Scientist: The target is the large polyvalent protein associated domain-containing protein from Lactobacillales.

Its sequence, possibly a single domain, is: MRDEVKERLELLSAIHDLGYESLRYSIFNEHRPSEWETRIDYNPELELYEVYSTMDRASTGSIFKFKTFEEAKEKFIHNLKLTVFQNKTSVENGEVPEYPSPLWDKIEVDIENMRCIVEQEIKKRHFESLHYVLFDENKRLPWAFHLYQKNGKFYVDGRDDRSYIVGHSKEYDNFESAKKDFFDKLELVIESNKLNIQLGLPVEYSSPLWDEKGDD

The starting minibinder is: GETIPETLIRFAKLILKAAELADDPNSWDAGFALKQKKKLQKGLIKQLGITFEELVEFAEKNNIDLSKLLDEGVVDVEMAKSLLETLEKFFAEQ

The predicted pose of the binder on its target:
Amino acid sequence: MRDEVKERLELLSAIHDLGYESLRYSIFNEHRPSEWETRIDYNPELELYEVYSTMDRASTGSIFKFKTFEEAKEKFIHNLKLTVFQNKTSVENGEVPEYPSPLWDKIEVDIENMRCIVEQEIKKRHFESLHYVLFDENKRLPWAFHLYQKNGKFYVDGRDDRSYIVGHSKEYDNFESAKKDFFDKLELVIESNKLNIQLGLPVEYSSPLWDEKGDD
Amino acid sequence: GETIPETLIRFAKLILKAAELADDPNSWDAGFALKQKKKLQKGLIKQLGITFEELVEFAEKNNIDLSKLLDEGVVDVEMAKSLLETLEKFFAEQ
């Protein structure tokens, strides 16, 4: 005794609770297939639910079949979560997502805005010659400090001359705290290299902030 | 310019700043503080002929607990503060 109206309302409620209203989906063939769409249909002849996704040009991927609504709902929601995960990952890696969505466009905009804020502060402090990397976790730059985002958290770490992390990355809940730690570490390195020069000790790399012309 | 005592006091201040940032012994900041402590030790010996043991003795006479300076381990904030205070007094009396 299938109640399609109740099932549709349960699926829409789950989508709403997750904040997934902007995703491309179809519930019980409510419209023709579109590209990059997550679909759940009922086949009355087989008495089965069918869950699948479409690809570019709306071609159909693998079809998963379930006897119960609850199993089909679980798979449908799982596929929506995978869409969010995959597109967020694409944006974080600088790749083009499947389609525009507030679920992942905001992440790209937030990262670029944060990069701009940090670069402006670097310019204001005249730190351009320091070794640092912003939101590019795997970039190799000897003796660099990194500030980046991963899984909704922010990380600051220092790397050695082989670009390996020294100690561990420090995790922060918010951008402002991570930015403060990032600049505190840069200031420590500046002071250390100035002092190294005054005692005739080697410096990590050349910079006008501590060579003969950069000595304040 | 800057005198050797002034430079060495700046090392102690740098050690303190790094210790204040460290949240555990494996952090970058903790390793940085220890590295600066070793540079300060070397600088005291080579430039002034002063050992950490002599500084600890001076600190004891001035009611400053600097005994942790002789440890090979983590530089905590309390020790870094005692080190800075000791050096400031030591060089003011010289």
């Amino acid at each position: 005794m299938r109640d399609e109206v109740k099932e549709r309302l349960e699926l829409l409620s789950a989508i709403h609770d997750l904040g997934y209203e902007s995703l491309r989906y179809s519930i019980f063939n409510e419209h023709r297939p579109s590209e990059w769409e997550t679909r759940i249909d009922y086949n009355p002849e087989l008495e089965l639910y069918e869950v699948y996704s479409t690809m570019d040009r709306a071609s159909t991927g693998s079809i998963f079949k379930f006897k119960t609504f609850e199993e089909a709902k679980e798979k449908f929601i799982h596929n929506l979560k995978l869409t969010v995960f995959q597109n967020k990952t694409s944006v974080e890696n600088g790749e083009v997502p499947e389609y525009p969505s507030p679920l992942w466009d905001k992440i790209e905009v937030d990262i670029e805005n944060m990069r701009c804020i940090v670069e402006q502060e670097i310019k204001k402090r005249h730190f351009e010659s320091l070794h640092y990397v912003l939101f590019d976790e795997n970039k190799r730059l000897p003796w660099a400090f990194h500030l980046y985002q991963k899984n909704g958290k922010f990380y600051v770490d220092g790397r050695d001359d082989r670009s390996y992390i020294v100690g561990h990355s420090k995790e922060y809940d918010n951008f402002e705290s991570a930015k403060k730690d990032f600049f505190d570490k840069l200031e420590l390195v500046i002071e250390s290299n100035k002092l190294n020069i005054q005692l005739g000790l080697p410096v990590e790399y050349s910079s006008p902030l501590w060579d003969e012309k950069g000595d304040d | 310019g800057e005198t050797i005592p002034e430079t060495l006091i700046r090392f102690a201040k740098l050690i303190l700043k790094a210790a204040e940032l460290a949240d555990d012994p494996n952090s970058w900041d903790a390793g940085f503080a220890l590295k600066q402590k070793k540079k300060l030790q070397k600088g005291l010996i080579k430039q002034l002929g002063i050992t950490f043991e002599e500084l600890v003795e001076f600190a004891e006479k001035n009611n400053i607990d600097l005994s942790k300076l002789l440890d090979e381990g983590v530089v905590d904030v309390e020790m870094a503060k005692s080190l800075l205070e000791t050096l400031e007094k030591f060089f003011a009396e010289q």

All structures and binding outcomes here come from computational prediction, not measurement. What does K17F+W28L+K39T do to the binder?

Colleague: Predicted affinity decreases sharply, and no reliable bound arrangement emerges. In the starting design, binder W28 on helix 2 nestles against target F145, G158, V166, K185, L188 and V189. Binder K17 touches target L188, and binder K39 hydrogen-bonds to target N196. Leucine probably cannot fill the tryptophan's space, though any of these edits could contribute. The start remains the current lead.

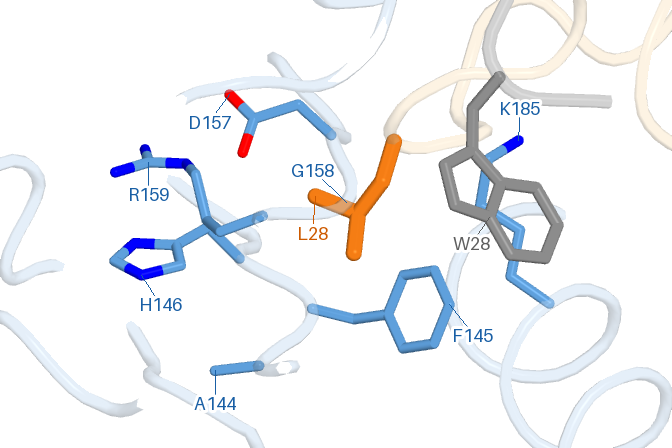
W28L overlaid on the earlier pose near target F145, G158 and K185, with the old side chain gray, the new one orange and target residues blue. These views use one predicted model apiece and draw its polar contacts as dashes; the discussion ignores those that don't recur across predictions.

Scientist: What about D29E+Q47H?

Colleague: Predicted affinity increases, and this design becomes the current lead. On helix 2, E29 keeps the aspartate's salt bridges to target K170 and K185, still near the like-charged D181. Q47 had no lasting contact, whereas H47 rests on target L199 and hydrogen-bonds to its backbone. That added grip may help, but the edits' effects cannot be separated.

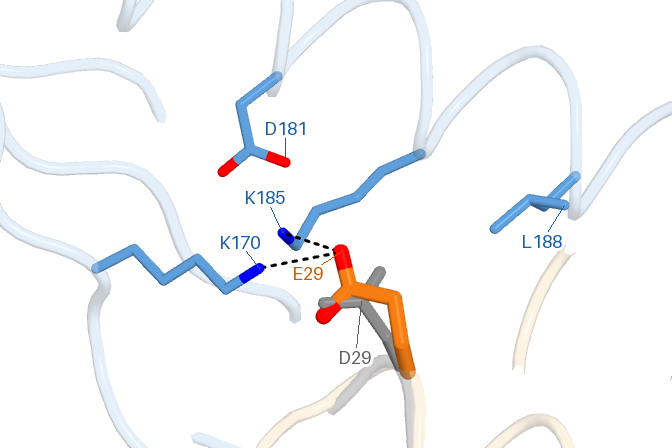
D29E with target K170, D181, K185 and L188.

Scientist: With those carried forward, how does L14H+H47W fare?

Colleague: It brings a large decrease in predicted affinity. L14, on helix 1, lies against target L188, E191, S192 and L195, while the more polar histidine keeps only L188 and E191. W47 touches target Q198 and L199 but loses the backbone hydrogen bond. Both losses plausibly matter.

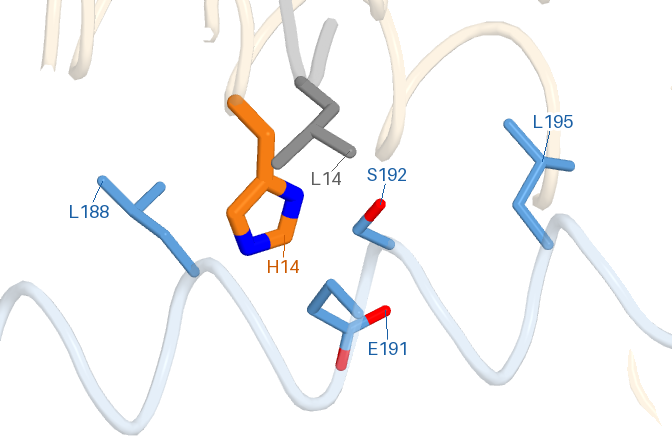
L14H with target L188, E191, S192 and L195.

Scientist: And T7V+F11R+L16K, all on helix 1?

Colleague: Predicted affinity decreases steeply. V7 keeps threonine's contacts, and position 16 stays off the interface. F11 covers target L195 and L199, but arginine gives up L199 and hydrogen-bonds to N196. A charge probably suits this greasy patch poorly.

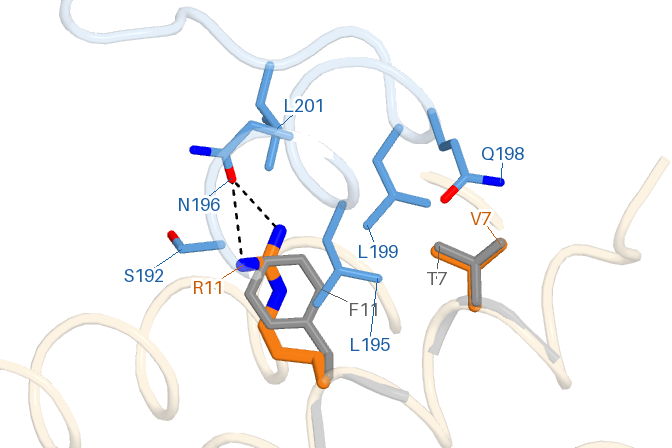
F11R and T7V with target L195, N196, Q198 and L199.

Scientist: What happens with L8Y+S27P?

Colleague: Predicted affinity decreases greatly, with no trustworthy pose to inspect. In the current lead, L8 on helix 1 touches target L199, and loop residue S27 grazes target H168. Tyrosine might crowd the former site, or proline might distort the loop, but both ideas are guesses.

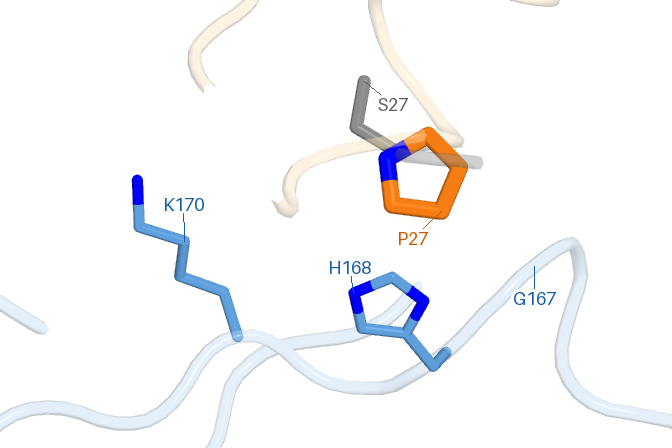
S27P with target G167, H168 and K170.

Scientist: How about E2Q+F32Y?

Colleague: There is a large decrease in predicted affinity. Position 2, in the opening loop, only skims target Q198 either way. F32 on helix 2 sits against target L188, V189 and S192. Tyrosine adds hydrogen bonds to S192 and the L188 backbone but loses V189, so its hydroxyl may disturb a snug nonpolar fit.

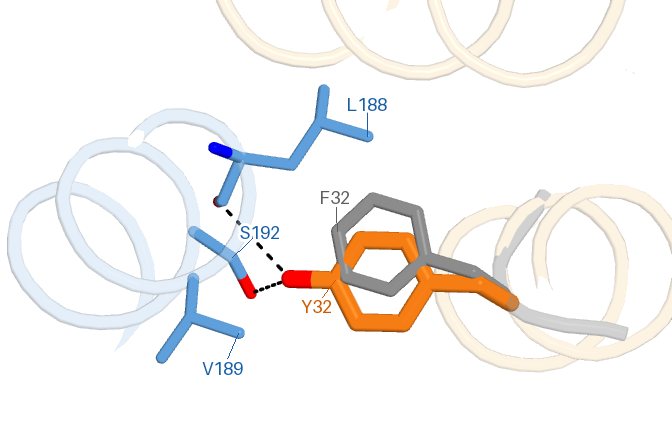
F32Y with target L188, V189 and S192.

Scientist: What does E2I+Q36V+K46L give?

Colleague: Predicted affinity is essentially unchanged, so the current lead stays. I2 settles against target Q198. On helix 2, V36 loses the hydrogen bond to target S192, and L46 loses those to the backbone of target L199 and G200. Those bonds seem dispensable, unless the new packing compensates.

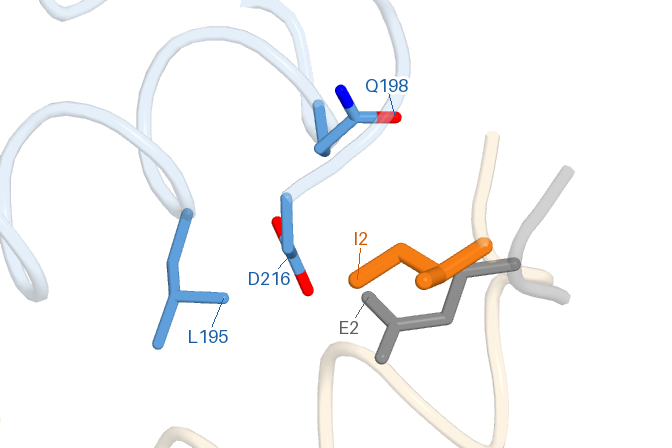
E2I with target L195, Q198 and D216.

Scientist: And E2H+S27V?

Colleague: For this pair, predicted affinity decreases sharply. H2 leans on target Q198, and V27 only brushes target H168 and K170. Nearby, binder D23 loses its salt bridge to K170 and binder D24 its hydrogen bond to H168. Branched valine may be reshaping the loop between the helices.

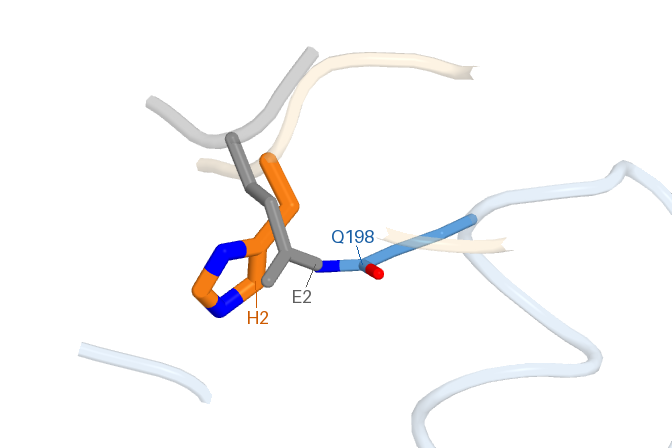
E2H with target Q198.

Scientist: What comes of E29W+K35Y on helix 2?

Colleague: A large decrease in predicted affinity follows. W29 trades the salt bridges to target K170 and K185 for packing against K185 and L188, while Y35 gives up the salt bridge to target E204. Binder W28 also slips off L188. Bulk appears a poor substitute for charge pairing here.

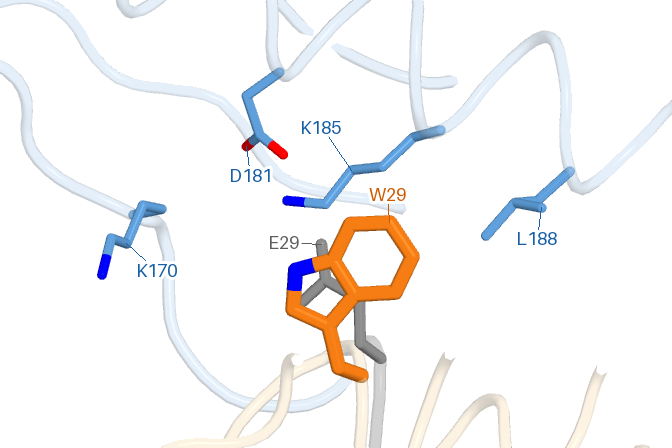
E29W with target K170, D181, K185 and L188.

Scientist: How does F11I+W28R do?

Colleague: Predicted affinity decreases by a wide margin. I11 keeps target L195 but not L199. R28 forms a salt bridge with target E204 and hydrogen bonds to the backbone of W143 and R159, yet leaves K185, L188 and V189. The polar gains probably cannot replace the tryptophan's broad nonpolar contact.

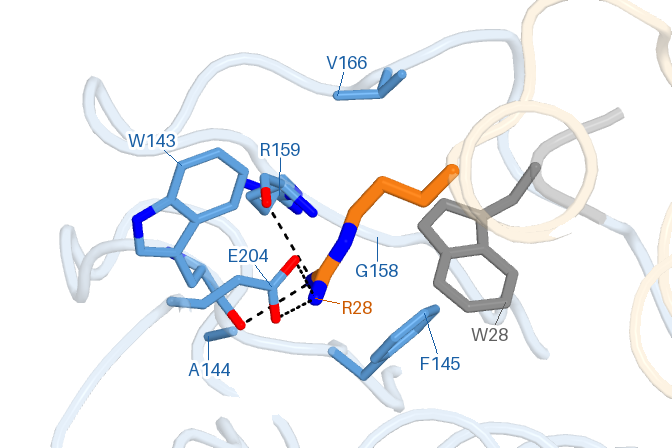
W28R with target W143, F145, R159, V166 and E204.

Scientist: What about F11A+K17D+D23L?

Colleague: Predicted affinity decreases. On helix 1, A11 hardly reaches target L195 and misses L199, and D17 leaves target L188. In the loop, L23 cannot keep the salt bridge to target K170. Each edit removes something, though the contacts don't explain why the drop is milder than in the earlier designs editing F11.

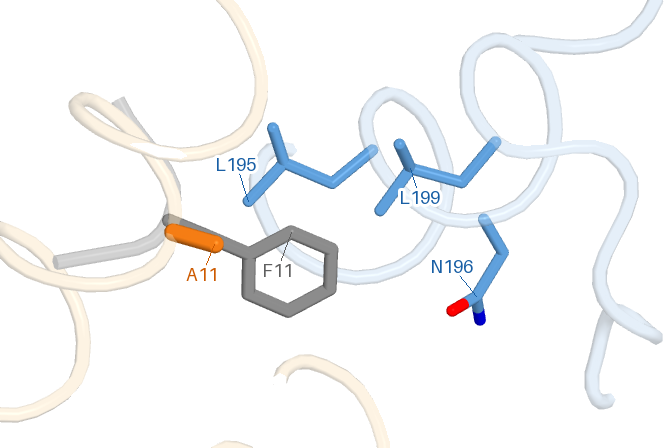
F11A with target L195, N196 and L199.

Scientist: And F11M+E29V+H47Q?

Colleague: Here predicted affinity decreases heavily. M11 still touches target L195 and L199, and Q47 preserves the histidine's contacts with L199. The clearest change is that V29 loses the salt bridges to target K170 and K185, which suggests the acid matters.

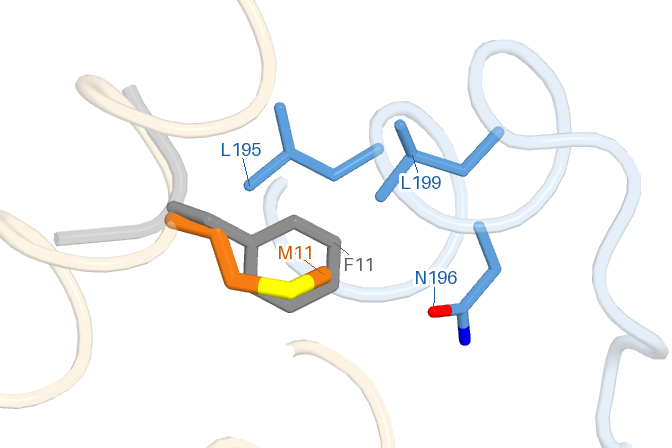
F11M with target L195, N196 and L199.

Scientist: What is the effect of E2F+L8D+K35R?

Colleague: The design shows a decrease in predicted affinity. F2 rests on target Q198, but D8 abandons target L199, as one might expect of an acid beside a leucine. R35 keeps its positive charge yet loses the salt bridge to target E204. Binder D23 also parts from target K170, so the cause is uncertain.

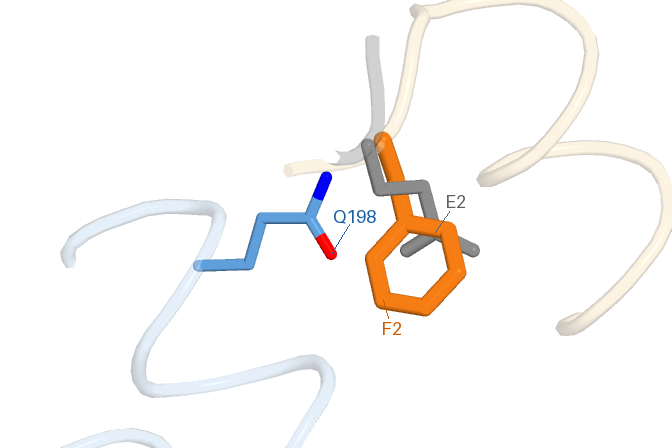
E2F with target Q198.

Scientist: How about N26D+K35H?

Colleague: Predicted affinity holds about level, and the current lead stays. Loop position 26 hydrogen-bonds to target H168 from backbone to backbone, which aspartate can do just as well. H35 loses target E204, suggesting that this salt bridge is optional and that the earlier drops with K35 edits may owe more to their partner edits.

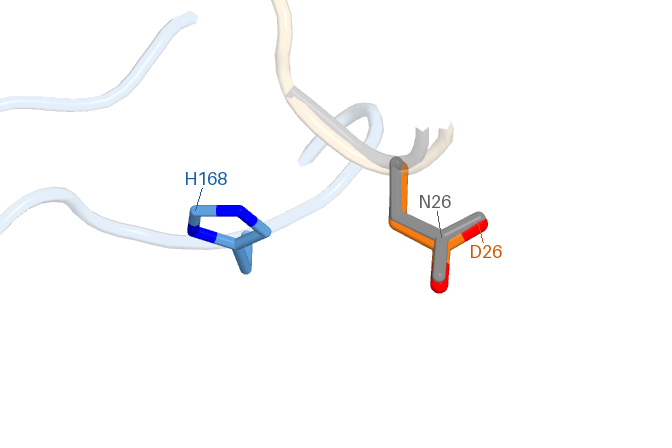
N26D with target H168.

Scientist: What does L8F+E29Q do?

Colleague: Predicted affinity decreases substantially. F8 still touches target L199. Q29 hydrogen-bonds to target D181 and removes the like-charge pairing, but forfeits the salt bridges to K170 and K185. Since glutamine is close to glutamate in shape, the charge looks important, although F8's bulk could also cost something.

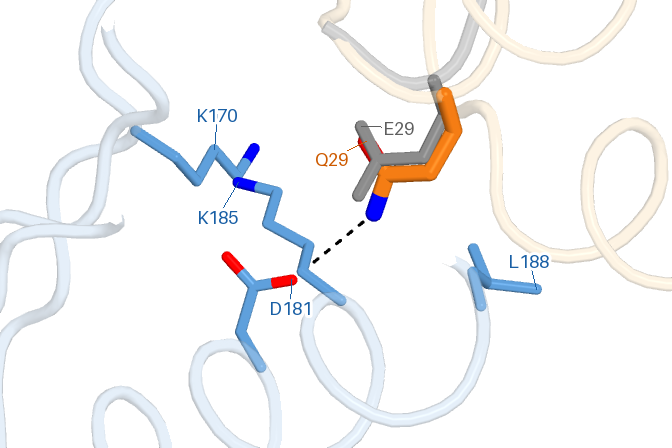
E29Q with target K170, D181, K185 and L188.

Scientist: And G1S+L21K+G31Y?

Colleague: This design increases predicted affinity and becomes the current lead. L21 on helix 1 only grazed target K170 and L188, whereas K21 forms a salt bridge with D184, despite the nearby K180. On helix 2, Y31 reaches target V166 and G167, where glycine touched nothing. Binder N26 now also nestles against G167 and H168, while S1 stays clear of the target. Either K21 or Y31 could account for the gain.

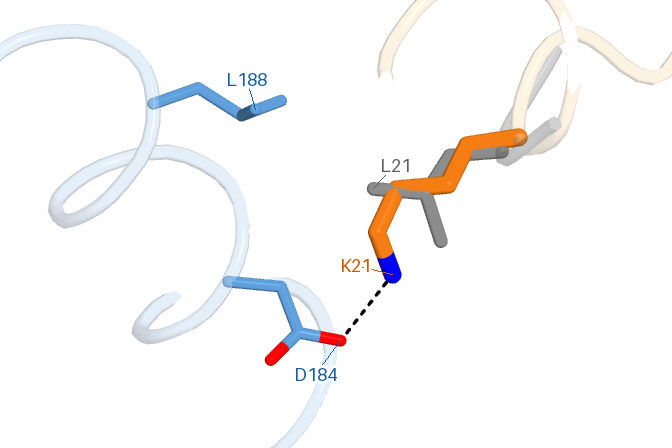
L21K with target D184 and L188.

Scientist: Building on that, what about F11W+F32W+K39S?

Colleague: Predicted affinity decreases. W11 extends its reach to target N196 and L201, but W32 loses target V189 and S39 loses the hydrogen bond to N196. Binder L8, L14 and Q36 also shed contacts, so the larger rings may be pushing their neighbors away from the target.

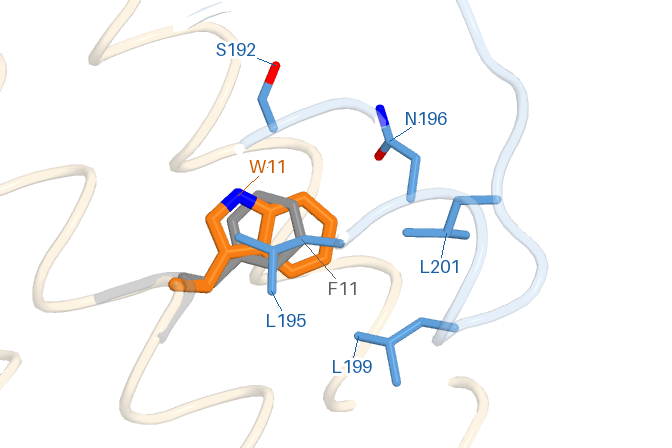
F11W with target L195, N196, L199 and L201.

Scientist: How does L14A+E29A+K39R fare?

Colleague: The decrease in predicted affinity is large, and no dependable pose results. Alanine presumably removes much of L14's packing along the target helix, and it cannot keep E29's salt bridge to target K185. Whether R39 could hold K39's hydrogen bond to target N196 is unknown.

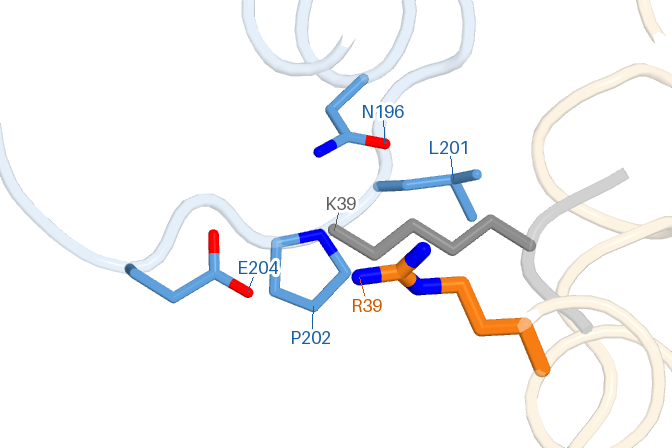
K39R overlaid on the earlier pose with target N196, L201, P202 and E204.

Scientist: Which design is best overall?

Colleague: The one carrying G1S+L21K+D29E+G31Y+Q47H. Its predicted affinity is far above the start's, and its interface is modelled with confidence.

Its sequence is: SETIPETLIRFAKLILKAAEKADDPNSWEAYFALKQKKKLQKGLIKHLGITFEELVEFAEKNNIDLSKLLDEGVVDVEMAKSLLETLEKFFAEQ

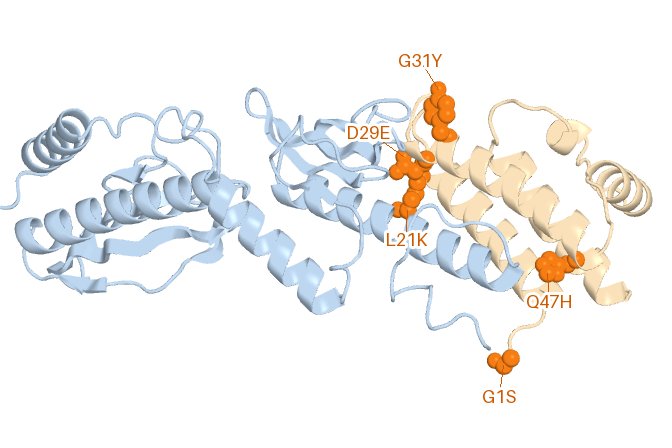
The whole final complex, with the target pale blue, the binder pale orange and side chains that differ from the start as orange spheres.

Scientist: So what does this target want from a binder?

Colleague: Because the edits came in groups, each preference is an inference. The predictions favor a well-fitted nonpolar core: binder W28 against target F145, V166, L188 and V189, F32 beside it, and L8, F11 and L14 along the target helix from L188 to L199.

Around that core, they favor an acid at binder position 29 facing target K185, and a loop that keeps D23 and D24 on target K170 and H168. The gains come with extra contacts at the edges: binder K21 to target D184, Y31 to V166 and G167, and H47 to L199. Binder positions 26, 35, 36 and 46 appear more tolerant.

The predictions argue against shrinking, enlarging or adding polarity to the core side chains, neutralizing position 29, or putting proline or valine at position 27. A new hydrogen bond or salt bridge does not appear to be worth the loss of core packing.